Biochemist: How does a small helical protein grip a surface where an aromatic ring sits right beside acidic side chains? That is the problem at this site on ClpS, the ATP-dependent Clp protease adapter protein from Roseibium.

The target sequence is: MSDTNLKPRTKPRIKAERPKLYRVVLLNDDFTPREFVVMVLKGEFRLDSSQAEIVMLTAHQKGACVVSVYPKDVAETKADRAVAAAQKHGYPLQFTVEPEE

The starting minibinder, 81 residues long, is: MSEARRKGVRAARFLGKLIQKLRQGKYEEFGMSLEELETEVREALEDMLAALKEMGKDTPSAIERQRAEAERALELIEEAQ

A model of the two together, with the target as the first chain:
Amino acid sequence: MSDTNLKPRTKPRIKAERPKLYRVVLLNDDFTPREFVVMVLKGEFRLDSSQAEIVMLTAHQKGACVVSVYPKDVAETKADRAVAAAQKHGYPLQFTVEPEE
Amino acid sequence: MSEARRKGVRAARFLGKLIQKLRQGKYEEFGMSLEELETEVREALEDMLAALKEMGKDTPSAIERQRAEAERALELIEEAQ
Repeated sequence: MSDTNLKPRTKPRIKAERPKLYRVVLLNDDFTPREFVVMVLKGEFRLDSSQAEIVMLTAHQKGACVVSVYPKDVAETKADRAVAAAQKHGYPLQFTVEPEE
Repeated sequence: MSEARRKGVRAARFLGKLIQKLRQGKYEEFGMSLEELETEVREALEDMLAALKEMGKDTPSAIERQRAEAERALELIEEAQ
């Protein structure tokens, strides 16, 4: 009975099995031209024209609209790049990142 | 685009960037004192409201959004002091 450690113990890898997802949210503002908003949505977030128009109009109507969902670092990188592009053109366009849950 | 519109767009951009930097504790990147920044925030609000009026978009809700943004910046400036 006393054969201790008859076999090595293995521990399963206990990590989050998939990355937590974050949503990028477009915020309405009263100064950025609608055409520019659509361009950013298509270029950075790869929405097609129909999707981009819907997101832009929804943000206008409701104050905000979810653009897309990504792992945290991807969401933050894309939101930062979109904001930087707007700042380079002199516009106040903003995106936020929040946990999807 | 009229001069009023251009000033309002610049003001909105400045205010958004200032709030971002204040939350990060990096307002010094503007090269201005907190007192100077407070003055700039109040002027930015005036420019944004004038731009909305010029654009015909000065609804009560739009006006309140600009005021709320300016108040947010002023609160962060006060907290930084």

Structural biologist: All structures and binding effects here are computed estimates, untested by experiment. Initially, binder V9 and A12 in helix 1, with M48, L52 and M55 in helix 3, gather around target F31. From helix 4, R65 forms a salt bridge and Q66 a hydrogen bond with target D30.

Biochemist: Take that as the current lead. True or false: R to E at binder position 65 would outperform it.

Structural biologist: False, it is predicted to underperform. The variant cannot be placed reliably on the target. Reversing the charge probably turns attraction to target D30 into repulsion, so R65 stays.

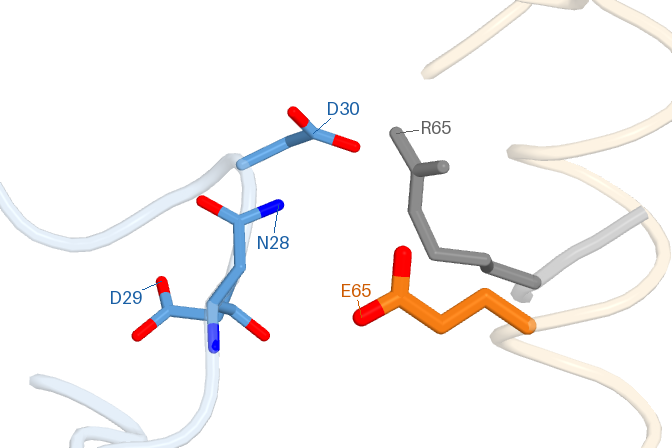
R to E at position 65, with the old side chain gray, the new one orange and target N28, D29 and D30 blue. Each close-up shows one of several predicted models, with close polar atoms joined by dashes; the discussion ignores those that don't recur across predictions.

Biochemist: Following E to R at position 69, how does the binder compare?

Structural biologist: Its predicted binding is far better. This helix 4 glutamate has no steady partner, whereas arginine hydrogen-bonds to the backbone of target N28 and rests against D29. Binder I19 also gains contact with target L27, and Q20 a hydrogen bond to target Q94. A positive charge plausibly suits the acidic loop. This becomes the current lead.

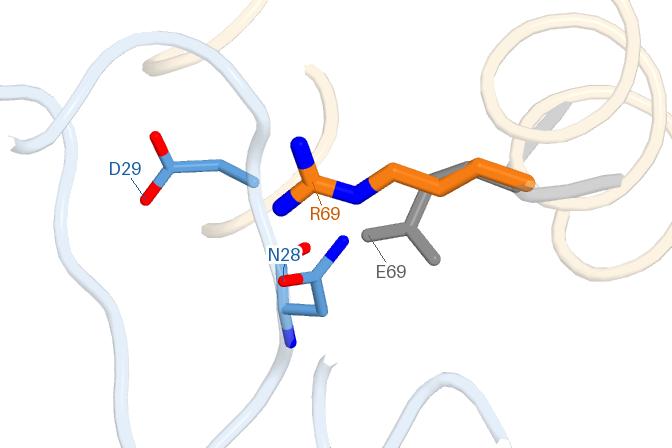
E to R at position 69 near target N28 and D29, with the old binder laid onto the new pose.

Biochemist: Suppose A to E at position 12 were present. Would it be a poorer binder?

Structural biologist: Yes, a far poorer one by prediction. Alanine nestles against target F31 and P92, while glutamate leaves no trustworthy complex. A longer, charged side chain probably fits badly against those nonpolar rings.

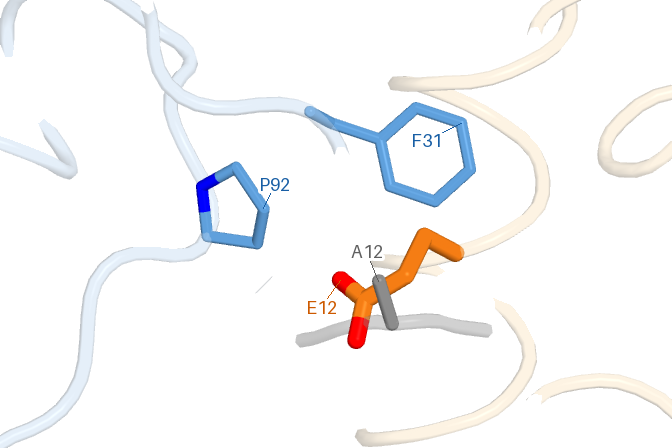
A to E at position 12, with target F31 and P92.

Biochemist: True or false: A to L at position 12 with R to K at position 65 would beat the current lead.

Structural biologist: False, it is expected to fall far short. A12 contacts target F31 and P92, and R65 contacts target D30 and H60, but the variant's placement is uncertain. Leucine may crowd the rings or lysine may pair less well; this trial cannot separate them.

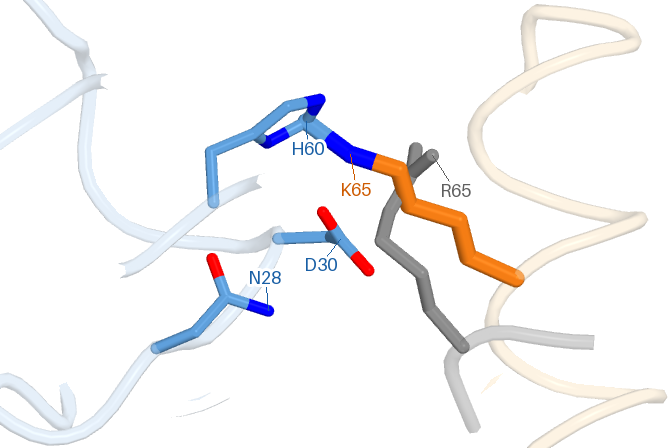
R to K at position 65, with target N28, D30 and H60.

Biochemist: How does the binder compare after Q to D at position 66?

Structural biologist: It is modeled to bind worse. Glutamine hydrogen-bonds to target D30, whereas aspartate brings a negative charge close to it. The two carboxylates probably repel.

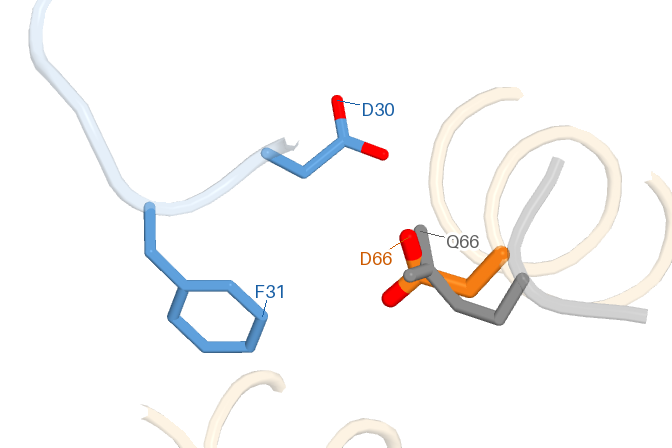
Q to D at position 66, with target D30 and F31.

Biochemist: Suppose we had A to V at position 12 and A to R at position 51. Would binding suffer?

Structural biologist: Yes, predicted binding is poorer. Position 12 still touches target F31 and P92, and position 51 in helix 3 still touches F31, but the binder shifts. Its R5 gains backbone hydrogen bonds to target H89 and G90, while its I19 and Q20 lose target L27 and Q94. Added bulk at either position could be responsible.

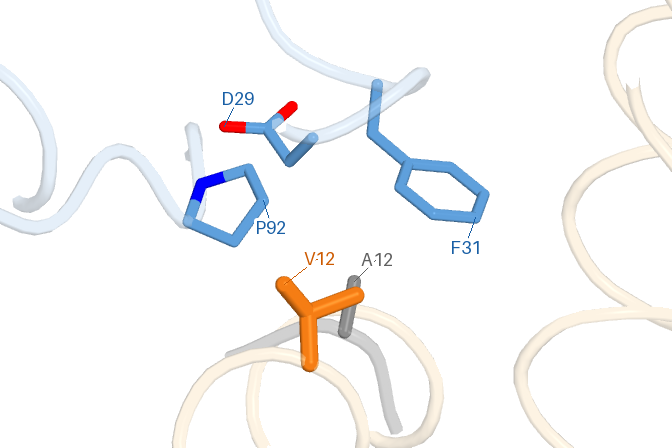
A to V at position 12, with target D29, F31 and P92.

Biochemist: True or false: Q to L at position 20 would outperform the current lead.

Structural biologist: False, it is predicted to do far worse. From helix 1, glutamine hydrogen-bonds to target Q94 and the F95 backbone. Leucine's side chain can do neither and only grazes target L27 and T96. Binder I19, R23 and Q24 also lose their respective contacts with target L27, E98 and V97, suggesting that this stretch of helix loosens.

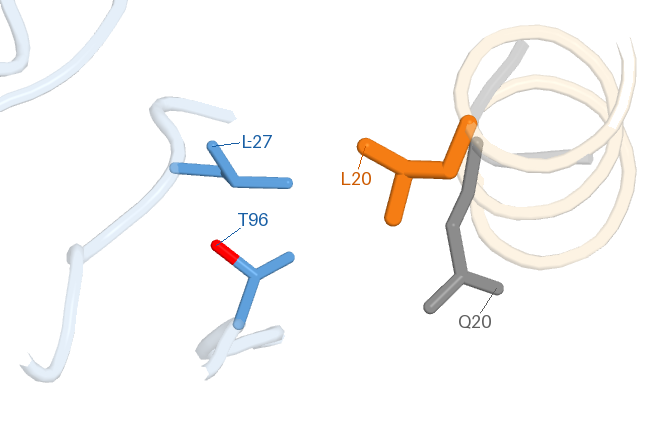
Q to L at position 20 near target L27 and T96, with the old binder laid onto the new pose.

Biochemist: Following Q to N at position 20 and Q to M at position 66, where does the binder stand?

Structural biologist: Its computed binding is worse. The shorter asparagine keeps the bond to target F95 and contact with T96, but loses Q94. Methionine lies against target D30 without glutamine's hydrogen bond. Either loss could matter.

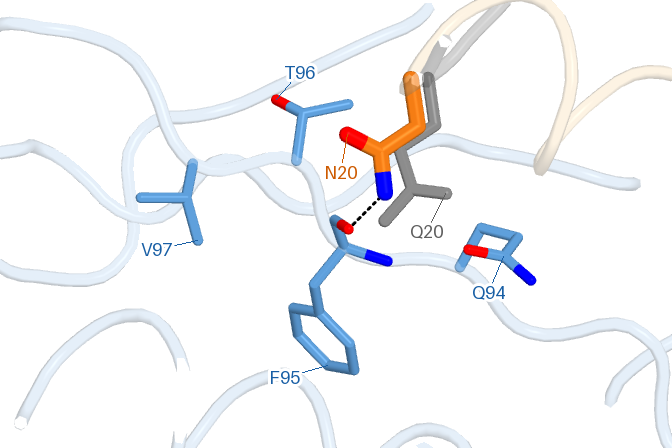
Q to N at position 20, with target Q94, F95, T96 and V97.

Biochemist: Would A to N at position 62 make a poorer binder?

Structural biologist: Yes, a much poorer one is predicted. This helix 4 alanine just brushes target D30, and with asparagine no dependable binding arrangement emerges. Space may be tight, though that light contact does not establish the cause.

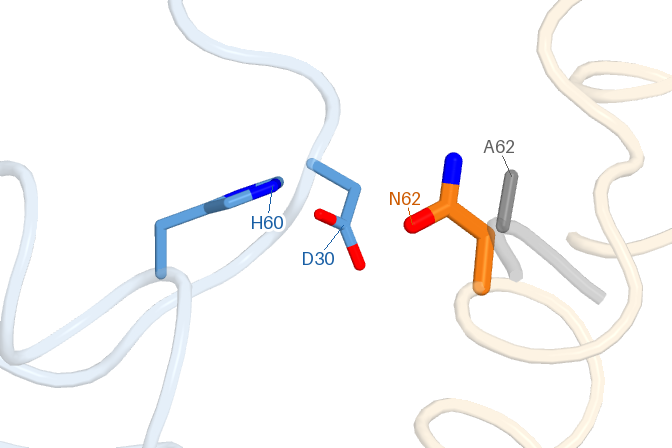
A to N at position 62, with target D30 and H60.

Biochemist: True or false: G to E at position 8 plus K to R at position 17 would improve binding.

Structural biologist: False, the prediction is far worse. In helix 1, G8 skims target F31 and K17 skims target Q94, while the variant has no reliable placement. Putting an acid beside the ring seems the harsher change, but neither is isolated.

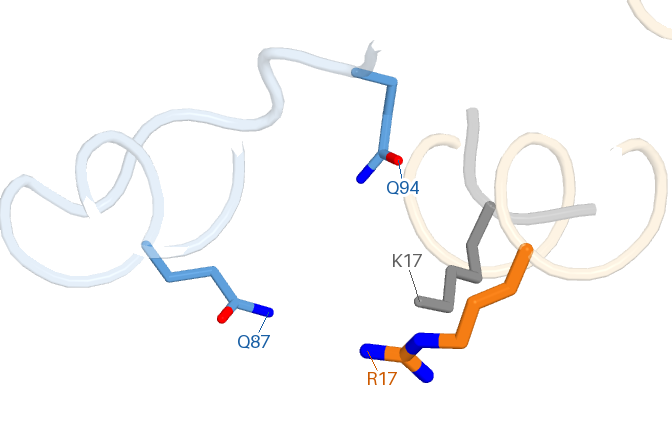
K to R at position 17, with target Q87 and Q94.

Biochemist: After A to H at position 12, how does it compare?

Structural biologist: Modeled binding is far worse. Histidine keeps target F31 and P92 and reaches D29, but the binder moves. Its R13 loses target P92, I19 loses target L27, and Q20 loses its hydrogen bond to target Q94. Accommodating the ring apparently costs contacts along helix 1.

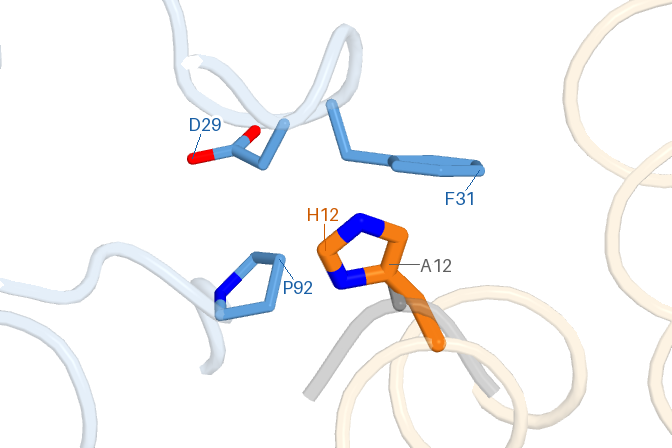
A to H at position 12, with target D29, F31 and P92.

Biochemist: Suppose Q to E at position 66 were present. Would binding be poorer?

Structural biologist: No, it is predicted to be about as good. Glutamate puts like charge near target D30, glutamine's partner, but also hydrogen-bonds to its backbone. Its greater reach may allow a compensation that aspartate misses. The current lead keeps Q66.

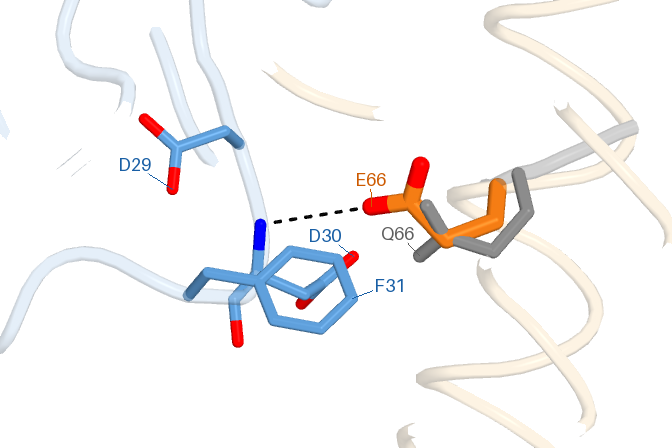
Q to E at position 66, with target D29, D30 and F31.

Biochemist: True or false: I to R at position 19 would outperform the current lead.

Structural biologist: True, it is predicted to bind better. Both helix 1 side chains lean on target L27, arginine presumably through its hydrocarbon stem. Binder Q20 loses its packing against target Q94 and its bond to F95, and binder Q24 its bond to target V97, so the contacts do not explain the gain. R19 joins R69 in the current lead.

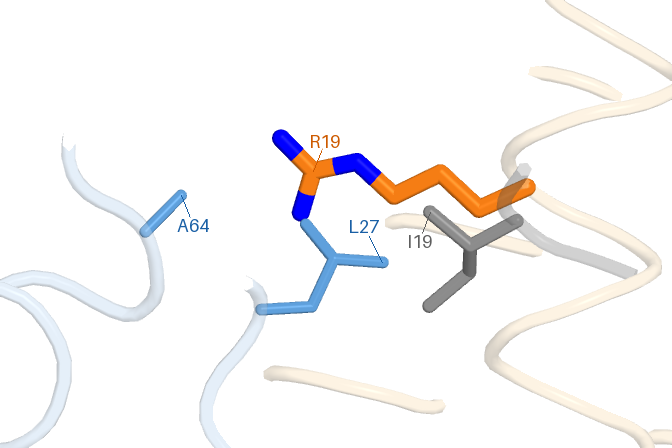
I to R at position 19, with target L27 and A64.

Biochemist: Following M to Q at position 1, how does the binder fare?

Structural biologist: It is expected to bind comparably. Neither residue in this terminal loop steadily touches the target, and M1 stays.

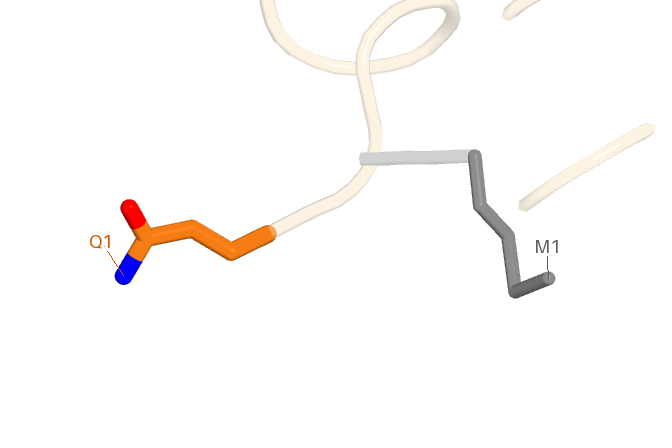
M to Q at position 1, with the old binder laid onto the new pose and no target residue close enough to draw.

Biochemist: Suppose we had G to F at position 8. Would that be a poorer binder?

Structural biologist: Yes, far poorer in the prediction. Glycine makes only glancing contact with target F31, and phenylalanine yields no convincing complex. Together with the trial containing glutamate here, this suggests little room for a large side chain.

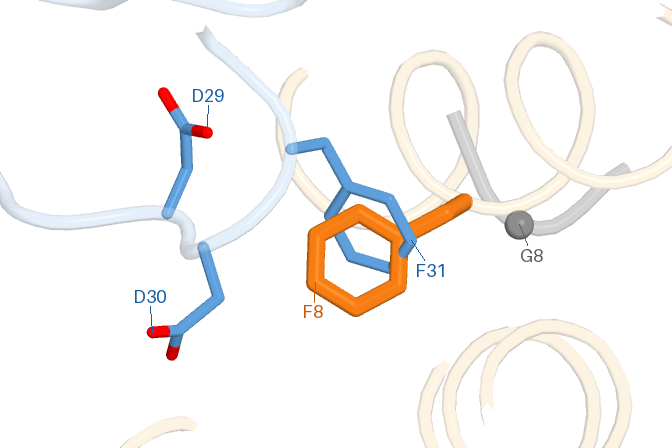
G to F at position 8 near target D29, D30 and F31, with the variant laid onto the earlier design's pose.

Biochemist: True or false: A to S at position 12 with Q to N at position 66 would beat the current lead.

Structural biologist: True, predicted binding improves. Serine retains target F31 and P92, and asparagine retains the hydrogen bond to target D30, although binder R65 and R69 lose packing against target D30 and D29, respectively. Serine stays small and asparagine stays neutral, which may explain why they fit, but neither can be credited alone. Both enter the current lead.

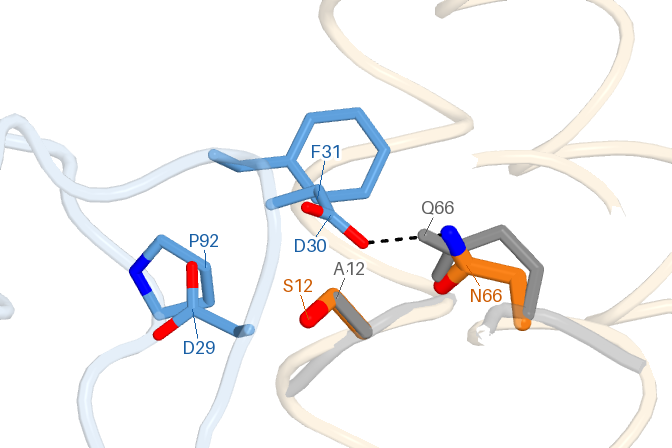
A to S at position 12 and Q to N at position 66, with target D29, D30, F31 and P92.

Biochemist: Following S to L at position 12, how does it compare?

Structural biologist: It is computed to bind far worse. Serine fits against target F31 and P92, while leucine leaves the binder without a credible position. Leucine is the only change this time, so excess size looks like the problem, even for a nonpolar residue.

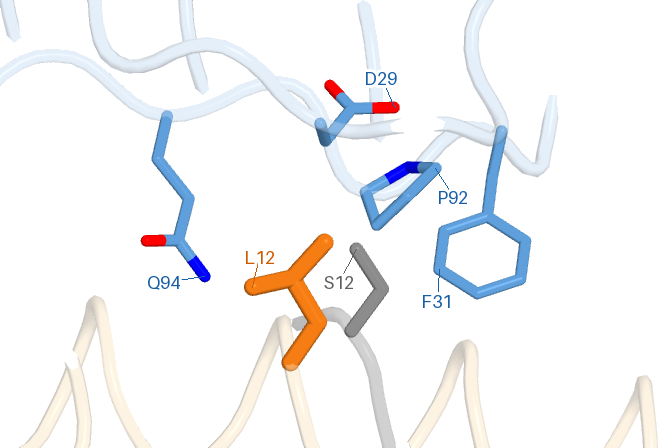
S to L at position 12, with target D29, F31, P92 and Q94.

Biochemist: Suppose R to A at position 13 and R to E at position 23 were present. Would binding weaken?

Structural biologist: Yes, it is predicted to weaken. Alanine still touches target P92 but lacks arginine's hydrogen bond to the Y91 backbone. Farther along helix 1, E23 gives up the salt bridge to target E98 and finds no steady partner. Either loss may contribute, and both arginines stay.

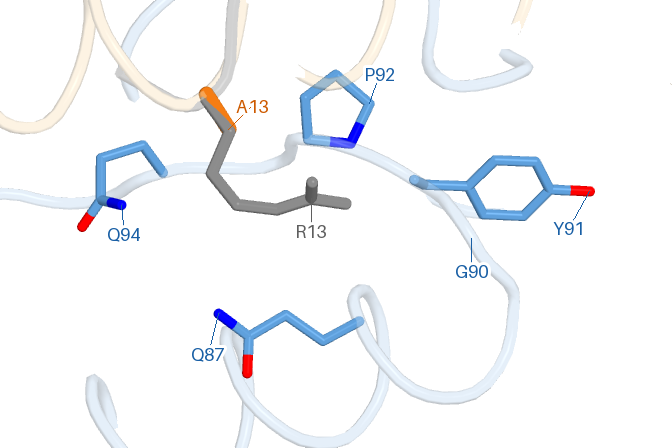
R to A at position 13, with target Q87, G90, Y91, P92 and Q94.

Biochemist: Which design is best overall?

Structural biologist: The one carrying E to R at position 69, I to R at position 19, A to S at position 12 and Q to N at position 66. It is predicted to bind far better than the start, with a confidently modeled interface.

Its sequence is: MSEARRKGVRASRFLGKLRQKLRQGKYEEFGMSLEELETEVREALEDMLAALKEMGKDTPSAIERNRARAERALELIEEAQ

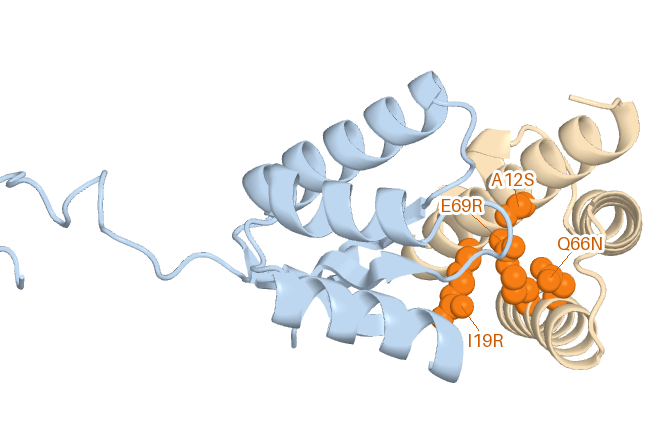
The whole final complex, with the target pale blue, the binder pale orange and side chains that differ from the start as orange spheres.

Biochemist: So what does this target want from a binder?

Structural biologist: The predictions favor a nonpolar cradle for target F31, built from binder V9, M48, A51, L52 and M55, with very small residues alongside: glycine at 8, and alanine or serine at 12. At the acidic loop, they favor arginine at 65 and a hydrogen-bonding amide at 66, both facing target D30. Arginine at 69 brings the largest predicted gain, though its contacts are not all retained.

Along helix 1, they favor R13 against target Y91 and P92, R19 against L27, Q20 beside T96, and R23 paired with E98. They argue against bulk at binder positions 8 and 12, asparagine at 62, leucine at 20, glutamate at 65 and aspartate at 66, and less certainly against an acid at 23.